An isoleucine near the end of a helix marks this site on a bacterial PTS EIIA type-4 domain-containing protein. The starting design, an 89-residue minibinder, gathered side chains from its first two helices around it. All structures and binding changes described here were computed, not measured.

Target sequence: MKYGIVIAHGPLGDAFLKAAKSIMGTDEGLFPLSVTDMSLQEIESRLTSIVNEPCDDVEGIIVMACLRGGSSWNVSAAVAKDRPHVRLVSGLNLAMLLTFLLKRDILSLDELVEEMKKEAAKGITSLQLAG

Starting design: RKLTEEELEELIRTYLRAIDHAAERARRDSGDGPFLADAAYRLLRRGRDLLDEAEAEGLRRPARRLLRVLRRRAERYFSPEQVEEVFGQ

Here is the predicted structure of the unmutated complex.
């Protein structure tokens, strides 16, 4: 099974998981990580603990962040750098998370990241009005 | 990469389970019902898009078969107008 980590400030990660479970009926393999009031060392320690969990059934881990850049992104990138089974993606929205859950059992880790980015972008639009 | 027929079928079954869950829960949940109904409808459209892509990639026969499965399931949960929006011309 591929696992997902939703790294976000405040209650946002929990809210993403709750919405995903409400729609899909499952949040298995999803982990929220709230970075509120955490030092960079605490964030790194928590991510490392999750990605190093001894489980033979882990096929890969995708860390999903709402925003690119900043301290939590940089720490997540450092954790992912030396781990070929870990990927990091930004621009998390509900479409991205649902795509992860829908396709994680079929797509390879790299294919899944690309599909998640594609599906997340598809719904980013605005009403086009004349004038 | 192109999906195999078996992979396409497995993906569509995953979409169907998600649609079933969201649509059935929408009928029972007065607070989240509209949200869940919209989510189920969007899952249906994404399943249709997956089948259109599969047909374009050379899986015409299995995509057409699974389209009929998806449409029949959609008729269980969605209005004729909604079904026509997704599966019509």
């Amino acid at each position: 099974m591929k696992y997902g980590i939703v790294i976000a400030h405040g209650p946002l990660g929990d809210a993403f998981l709750k919405a995903a479970k409400s729609i899909m009926g499952t949040d298995e393999g999803l982990f929220p990580l709230s970075v509120t009031d955490m030092s960079l060392q605490e964030i790194e320690s928590r991510l490392t603990s999750i990605v190093n969990e001894p489980c033979d059934d882990v096929e890969g881990i995708i860390v999903m962040a709402c925003l690119r850049g900043g301290s939590s992104w940089n720490v997540s990138a450092a954790v992912a750098k030396d781990r070929p089974h870990v990927r990091l993606v930004s621009g998390l929205n509900l479409a991205m998370l649902l795509t992860f859950l829908l396709k994680r059992d079929i797509l390879s880790l790299d294919e899944l990241v690309e599909e998640m980015k594609k599906e997340a972008a598809k719904g980013i639009t605005s009403l086009q009005l004349a004038g | 990469r192109k999906l195999t027929e078996e992979e396409l079928e497995e993906l569509i079954r995953t979409y169907l389970r998600a649609i079933d869950h969201a649509a059935e829960r929408a009928r029972r949940d007065s607070g989240d019902g509209p949200f869940l109904a919209d989510a189920a409808y969007r899952l249906l459209r994404r399943g249709r898009d997956l089948l259109d892509e599969a047909e374009a990639e050379g899986l015409r026969r299995p995509a057409r078969r699974l389209l009929r499965v998806l449409r029949r399931r959609a008729e269980r949960y969605f209005s004729p107008e909604q079904v026509e929006e997704v599966f019509g011309q």

That isoleucine, target I23, was contacted by binder H21, F35, L36 and A39. Binder T14, Y15 and L43 met target L102, while the start of the binder's first helix lay against the target loop bearing I106. Salt bridges ran from binder R1 to target E111, R46 to target E119, and E53 to target K118 and K122.

The first trial combined E10R, A22S, R25K and R48K. Binder E10 had rested on target I106, A22 had grazed target I23, R25 had packed against and hydrogen-bonded to target S22, and R48 had made no lasting contact. When these substitutions were introduced into the starting design, predicted binding improved, and the variant became the current lead.

R10 stayed on I106, the binder's new S22 settled against I23, K25 kept the hydrogen bond, and K48 remained out of contact. Binder R46 lost a hydrogen bond to target T99, and E53 its bridge to K118. Closer packing at I23 may have helped, as may removing an acid near target D105, but no substitution could be credited alone.

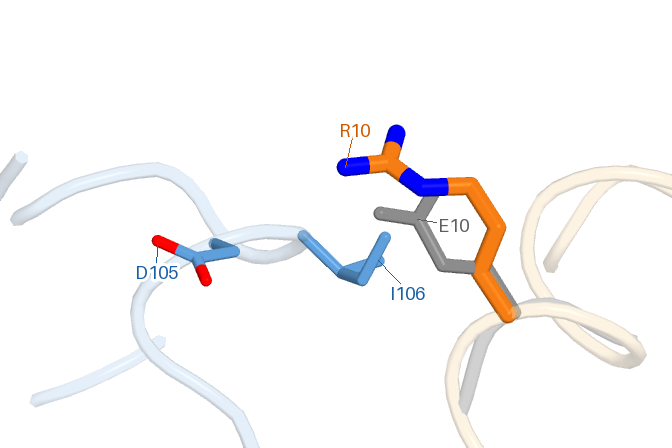
E10R beside target D105 and I106, with the old side chain in gray, the new one in orange and target residues in blue. Each close-up shows one of several predicted models, with close polar atoms joined by dashes; only those that persist from model to model count as bonds in the text.

The next trial made R1Q, R10H, L36I and E53N. Binder R1 had bridged to target E111 and bonded to the I106 backbone, R10 had lain on I106, L36 had covered target S22 and I23, and E53 had skimmed target K118. Applied to the current lead, the set strongly disfavored binding in the model and was dropped.

Q1 offered only a backbone hydrogen bond to E111, and H10 bonded to target D105 while staying on I106. Neither I36 nor N53 held a steady contact. The lost packing at position 36 and the lost R1 salt bridge were both plausible causes.

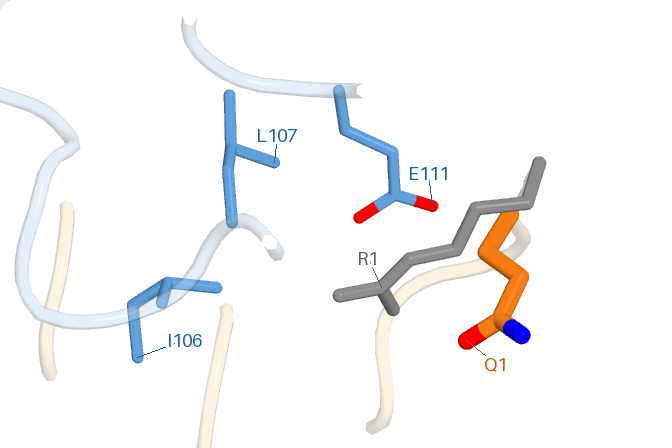
R1Q with target I106, L107 and E111.

L43M changed a leucine in the binder's second helix that had leaned on target L102. It made predicted binding weaker and was not kept. M43 still touched L102 and also reached target I23, so the contacts did not explain the decline. Leucine's compact, branched shape may simply have fitted better than a longer, more flexible chain.

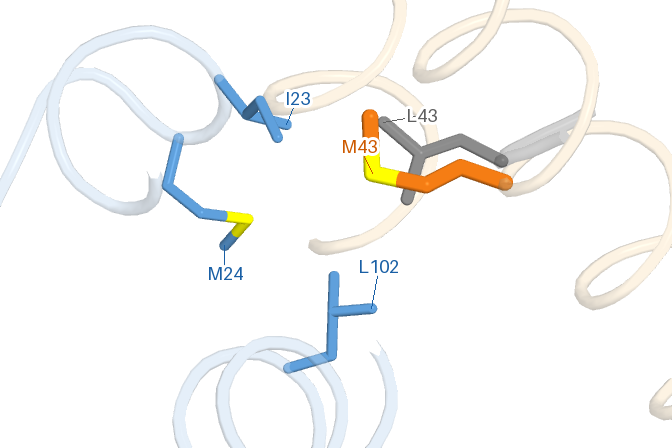
L43M among target I23, M24 and L102.

L11W, H21T, K25Q and D32S were tried together. Binder L11 had sat against target K103 and I106, and H21 had bonded to the backbone of target S22 while lying over M24 and G25. Binder K25 had bonded to the same serine, which D32 only brushed. Computed against the current lead, the outcome was sharply negative for binding, and the set was discarded.

The model could not place this binder reliably, so there were no new contacts to read. Tryptophan may have crowded the I106 loop, or threonine may have been too short to do the histidine's work.

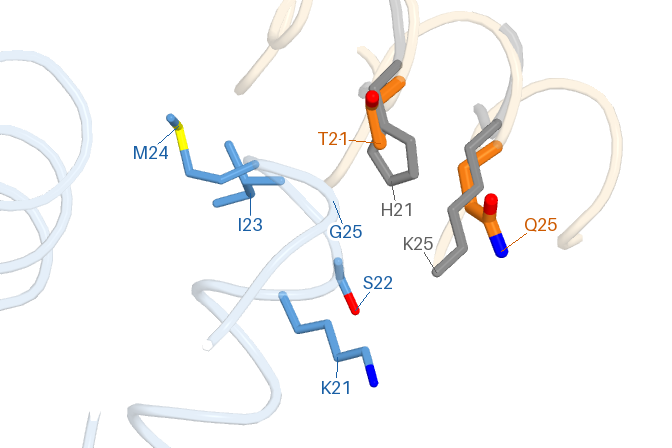
H21T and K25Q near target residues K21 through G25.

Another trial joined R1Q, L11Y, D32V and F35W. Binder R1 had engaged target E111 and I106, L11 had contacted K103 and I106, D32 had lain at the fringe of target S22, and F35 had spanned target I23 and L94. Checked in silico, the combination looked like a major downgrade and was set aside.

Again no dependable binding arrangement emerged. Enlarging two side chains that already touched the target could have forced the surfaces apart, although the loss of R1's charge could also have contributed.

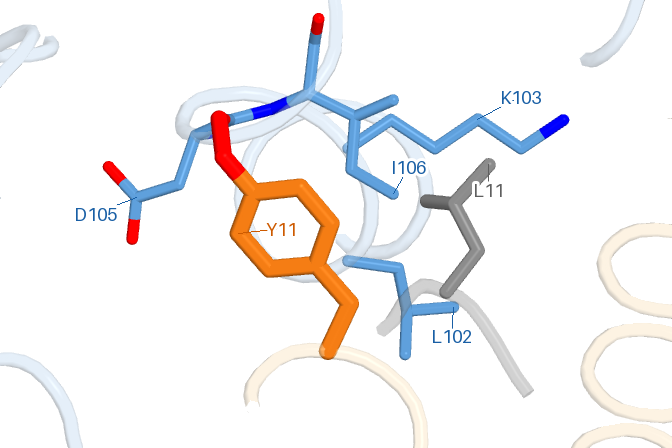
L11Y with target L102, K103, D105 and I106.

L3S, R10Y, L36F and L43K came next. Binder L3 had lightly touched target I106 and R10 had packed against it, while L36 had covered target S22 and I23 and L43 had met L102. When the four were introduced into the current lead, predicted binding declined steeply, and none was retained.

The binder's position became uncertain. A lysine charge facing the hydrophobic L102 was one likely liability, and a rigid ring in place of L36 was another.

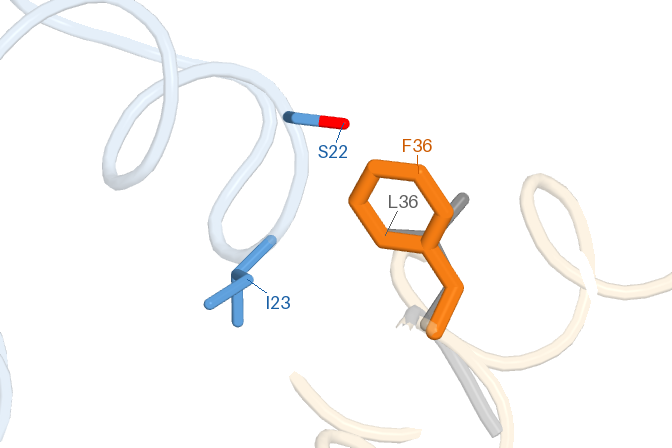
L36F beside target S22 and I23, with the variant laid onto the earlier design's pose.

L36K then changed, by itself, the binder leucine lying over target S22 and I23. Applied to the current lead, it heavily disfavored predicted binding and was rejected.

K36 found no stable partner. Binder F35 also lost I23, and L43 lost target L102. A charged side chain probably could not cover the isoleucine as leucine had, and the lost neighboring contacts suggested that L36 helped seat the whole second helix.

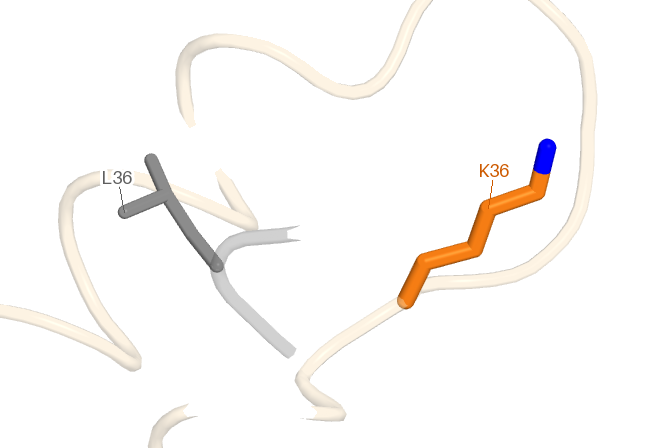
L36K with the old binder laid onto the new pose, where no target residue is close enough to be drawn.

L11A shortened the binder side chain that had lain against target K103 and I106. It made computed binding weaker, so the leucine stayed. A11 kept I106 but no longer reached K103, and new packing of binder L3 on I106 did not compensate. The position apparently needed enough length to reach the lysine.

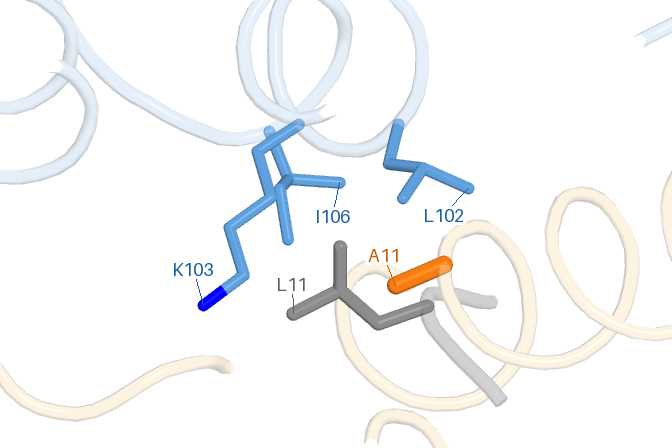
L11A with target L102, K103 and I106.

R42W replaced an arginine in the binder's second helix that had made no consistent contact with the target. Computed against the current lead, the outcome was positive for binding, and this variant took over as the current lead.

W42 lay against target A95 and L98. Hydrogen bonds also appeared from binder R10, T14 and H21 to the backbones of target D105, L102 and G25, respectively. The broad indole ring probably helped by covering a hydrophobic patch that arginine had left unused.

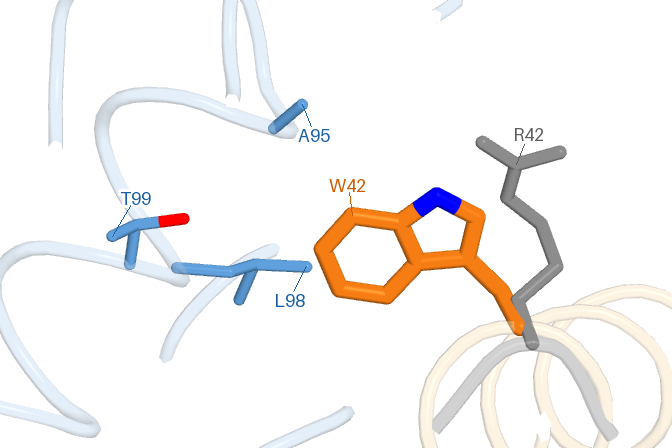
R42W with target A95, L98 and T99.

A39I enlarged a binder alanine that had sat directly against target I23. Checked in silico, it looked like a large downgrade and was not adopted. I39 still contacted I23 and gained no other partner, so the contacts alone gave no explanation. Most likely the space suited a methyl group, and a bulky, beta-branched side chain disturbed the close approach of the helix.

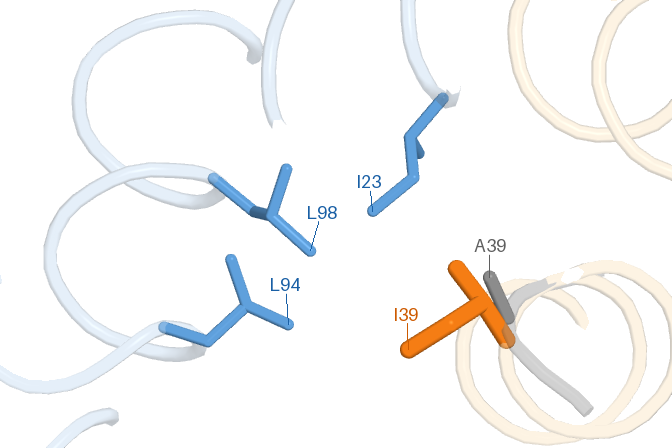
A39I with target I23, L94 and L98.

R1K, L11N, L50M and E53Q formed the following trial. Binder R1 had bridged to target E111, L11 had contacted K103 and I106, L50 had grazed K103, and E53 was by now bridging to both K118 and K122. When the set was introduced, predicted binding held roughly steady, and the current lead was unchanged.

K1 touched E111 without a salt bridge, while M50 and Q53 made only glancing contact. N11 stayed on I106 and hydrogen-bonded to K103 and the L102 backbone. Asparagine, close to leucine in size, may have replaced packing with polar bonds. Either the lost salt bridges mattered little or gains at position 11 masked their cost.

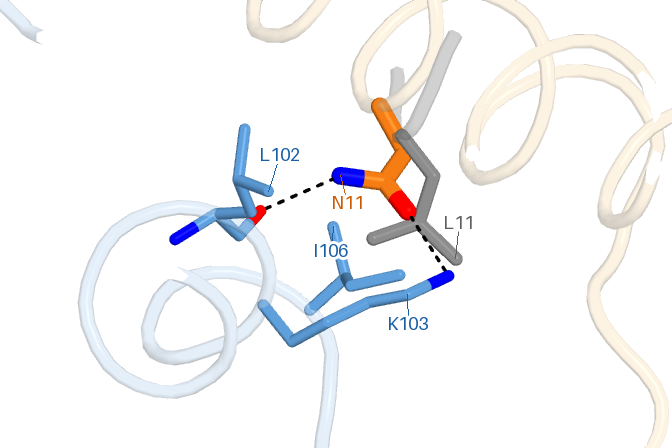
L11N with target L102, K103 and I106.

L11M exchanged the same binder leucine, still against target K103 and I106, for methionine. Applied to the current lead, it was about neutral for predicted binding and was not carried forward.

M11 kept both contacts and extended to target L107, while the hydrogen bonds from binder R10, T14 and H21 that had arrived with W42 disappeared. As with asparagine, a medium-sized side chain able to reach K103 seemed sufficient.

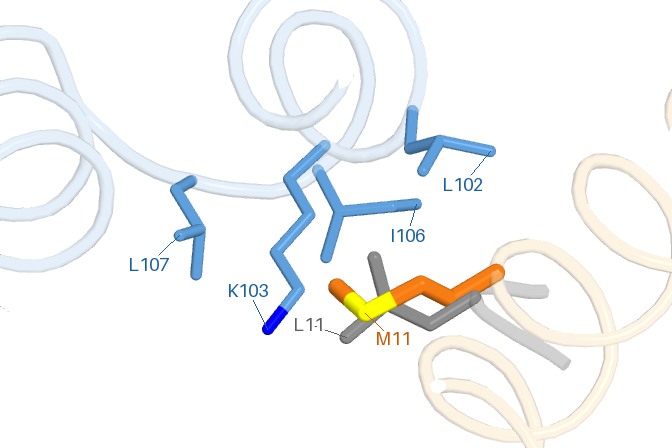
L11M with target L102, K103, I106 and L107.

E53R reversed the charge of the binder glutamate that had paired with target K118 and K122. It made computed binding essentially no different, and E53 was kept.

R53 formed a salt bridge with target E115 but came close to the like-charged K103, and binder D49 neared the like-charged target E119. This edge of the site offered partners of both signs, which probably let one pairing stand in for another.

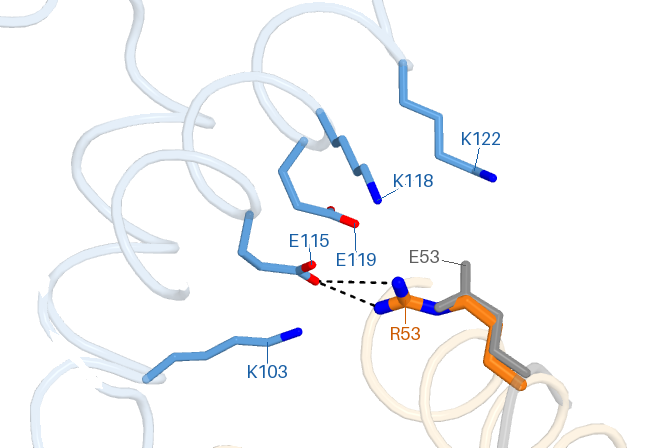
E53R among target K103, E115, K118, E119 and K122.

L36Y put a tyrosine where the binder's leucine had covered target S22 and I23. Computed against the current lead, the outcome was negative for binding, and the substitution was dropped.

Y36 packed against and hydrogen-bonded to the serine but no longer touched I23. Isoleucine and lysine at this position had also lost I23, which suggested that covering it was worth more than an added polar bond.

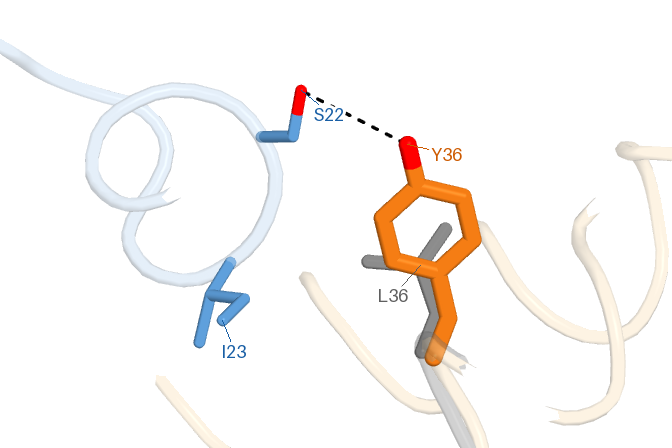
L36Y with target S22 and I23.

L43Y replaced the binder leucine resting on target L102. Checked in silico, it looked like a severe downgrade and was discarded. No trustworthy complex was predicted. Together with the methionine result, this suggested a closely fitted hydrophobic space with little room for a large ring or its hydroxyl.

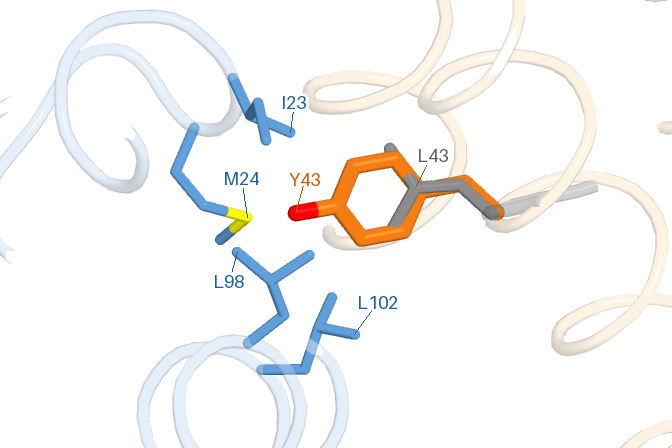
L43Y among target I23, M24, L98 and L102.

R10Q altered a binder arginine that had lain on target I106 and bonded to the D105 backbone. When it was introduced into the current lead, predicted binding stayed about level, and R10 remained.

Q10 preserved the packing without the hydrogen bond, and binder T14 and H21 each lost a bond to the target backbone as well. Neither those bonds nor the positive charge appeared essential.

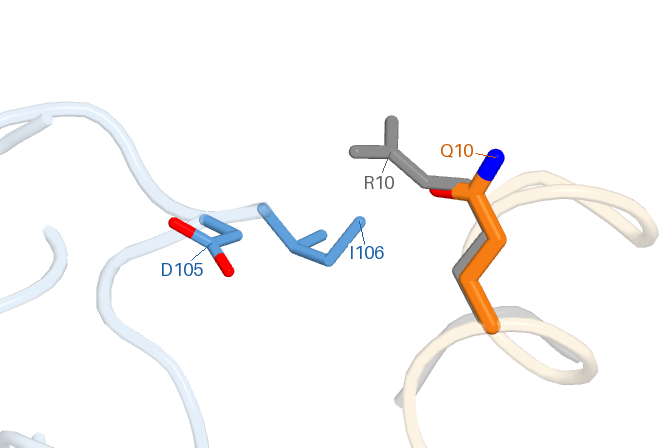
R10Q with target D105 and I106.

The best design overall was the one from the R42W trial, carrying E10R, A22S, R25K, R42W and R48K. Its predicted binding was far better than that of the start, and its interface was modelled with confidence.

Final design: RKLTEEELERLIRTYLRAIDHSAEKARRDSGDGPFLADAAYWLLRRGKDLLDEAEAEGLRRPARRLLRVLRRRAERYFSPEQVEEVFGQ

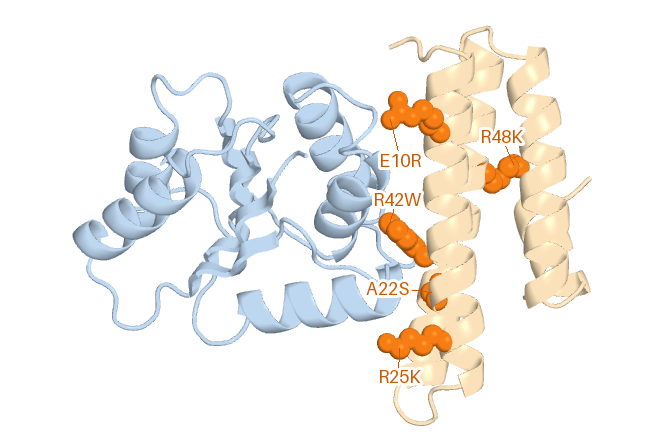
The final complex, with the target in pale blue, the binder in pale orange and side chains that differ from the start as orange spheres.

The predictions favored a closely fitted hydrophobic center on the binder's second helix: leucine at 36 over target I23, a small alanine at 39 beside it, leucine at 43 against target L102, and tryptophan at 42 on target A95 and L98. Binder H21 and F35 also flanked I23, though neither was tested alone. Position 11 did best with a medium-sized side chain reaching target K103 and I106, and position 10 accepted arginine or glutamine against I106. The charged rim was more forgiving, with position 53 tolerating either sign. The changes to avoid, by these predictions, were added bulk at 39 or 43, charge or a ring at 36, truncation at 11 and, less certainly, a large aromatic at 11.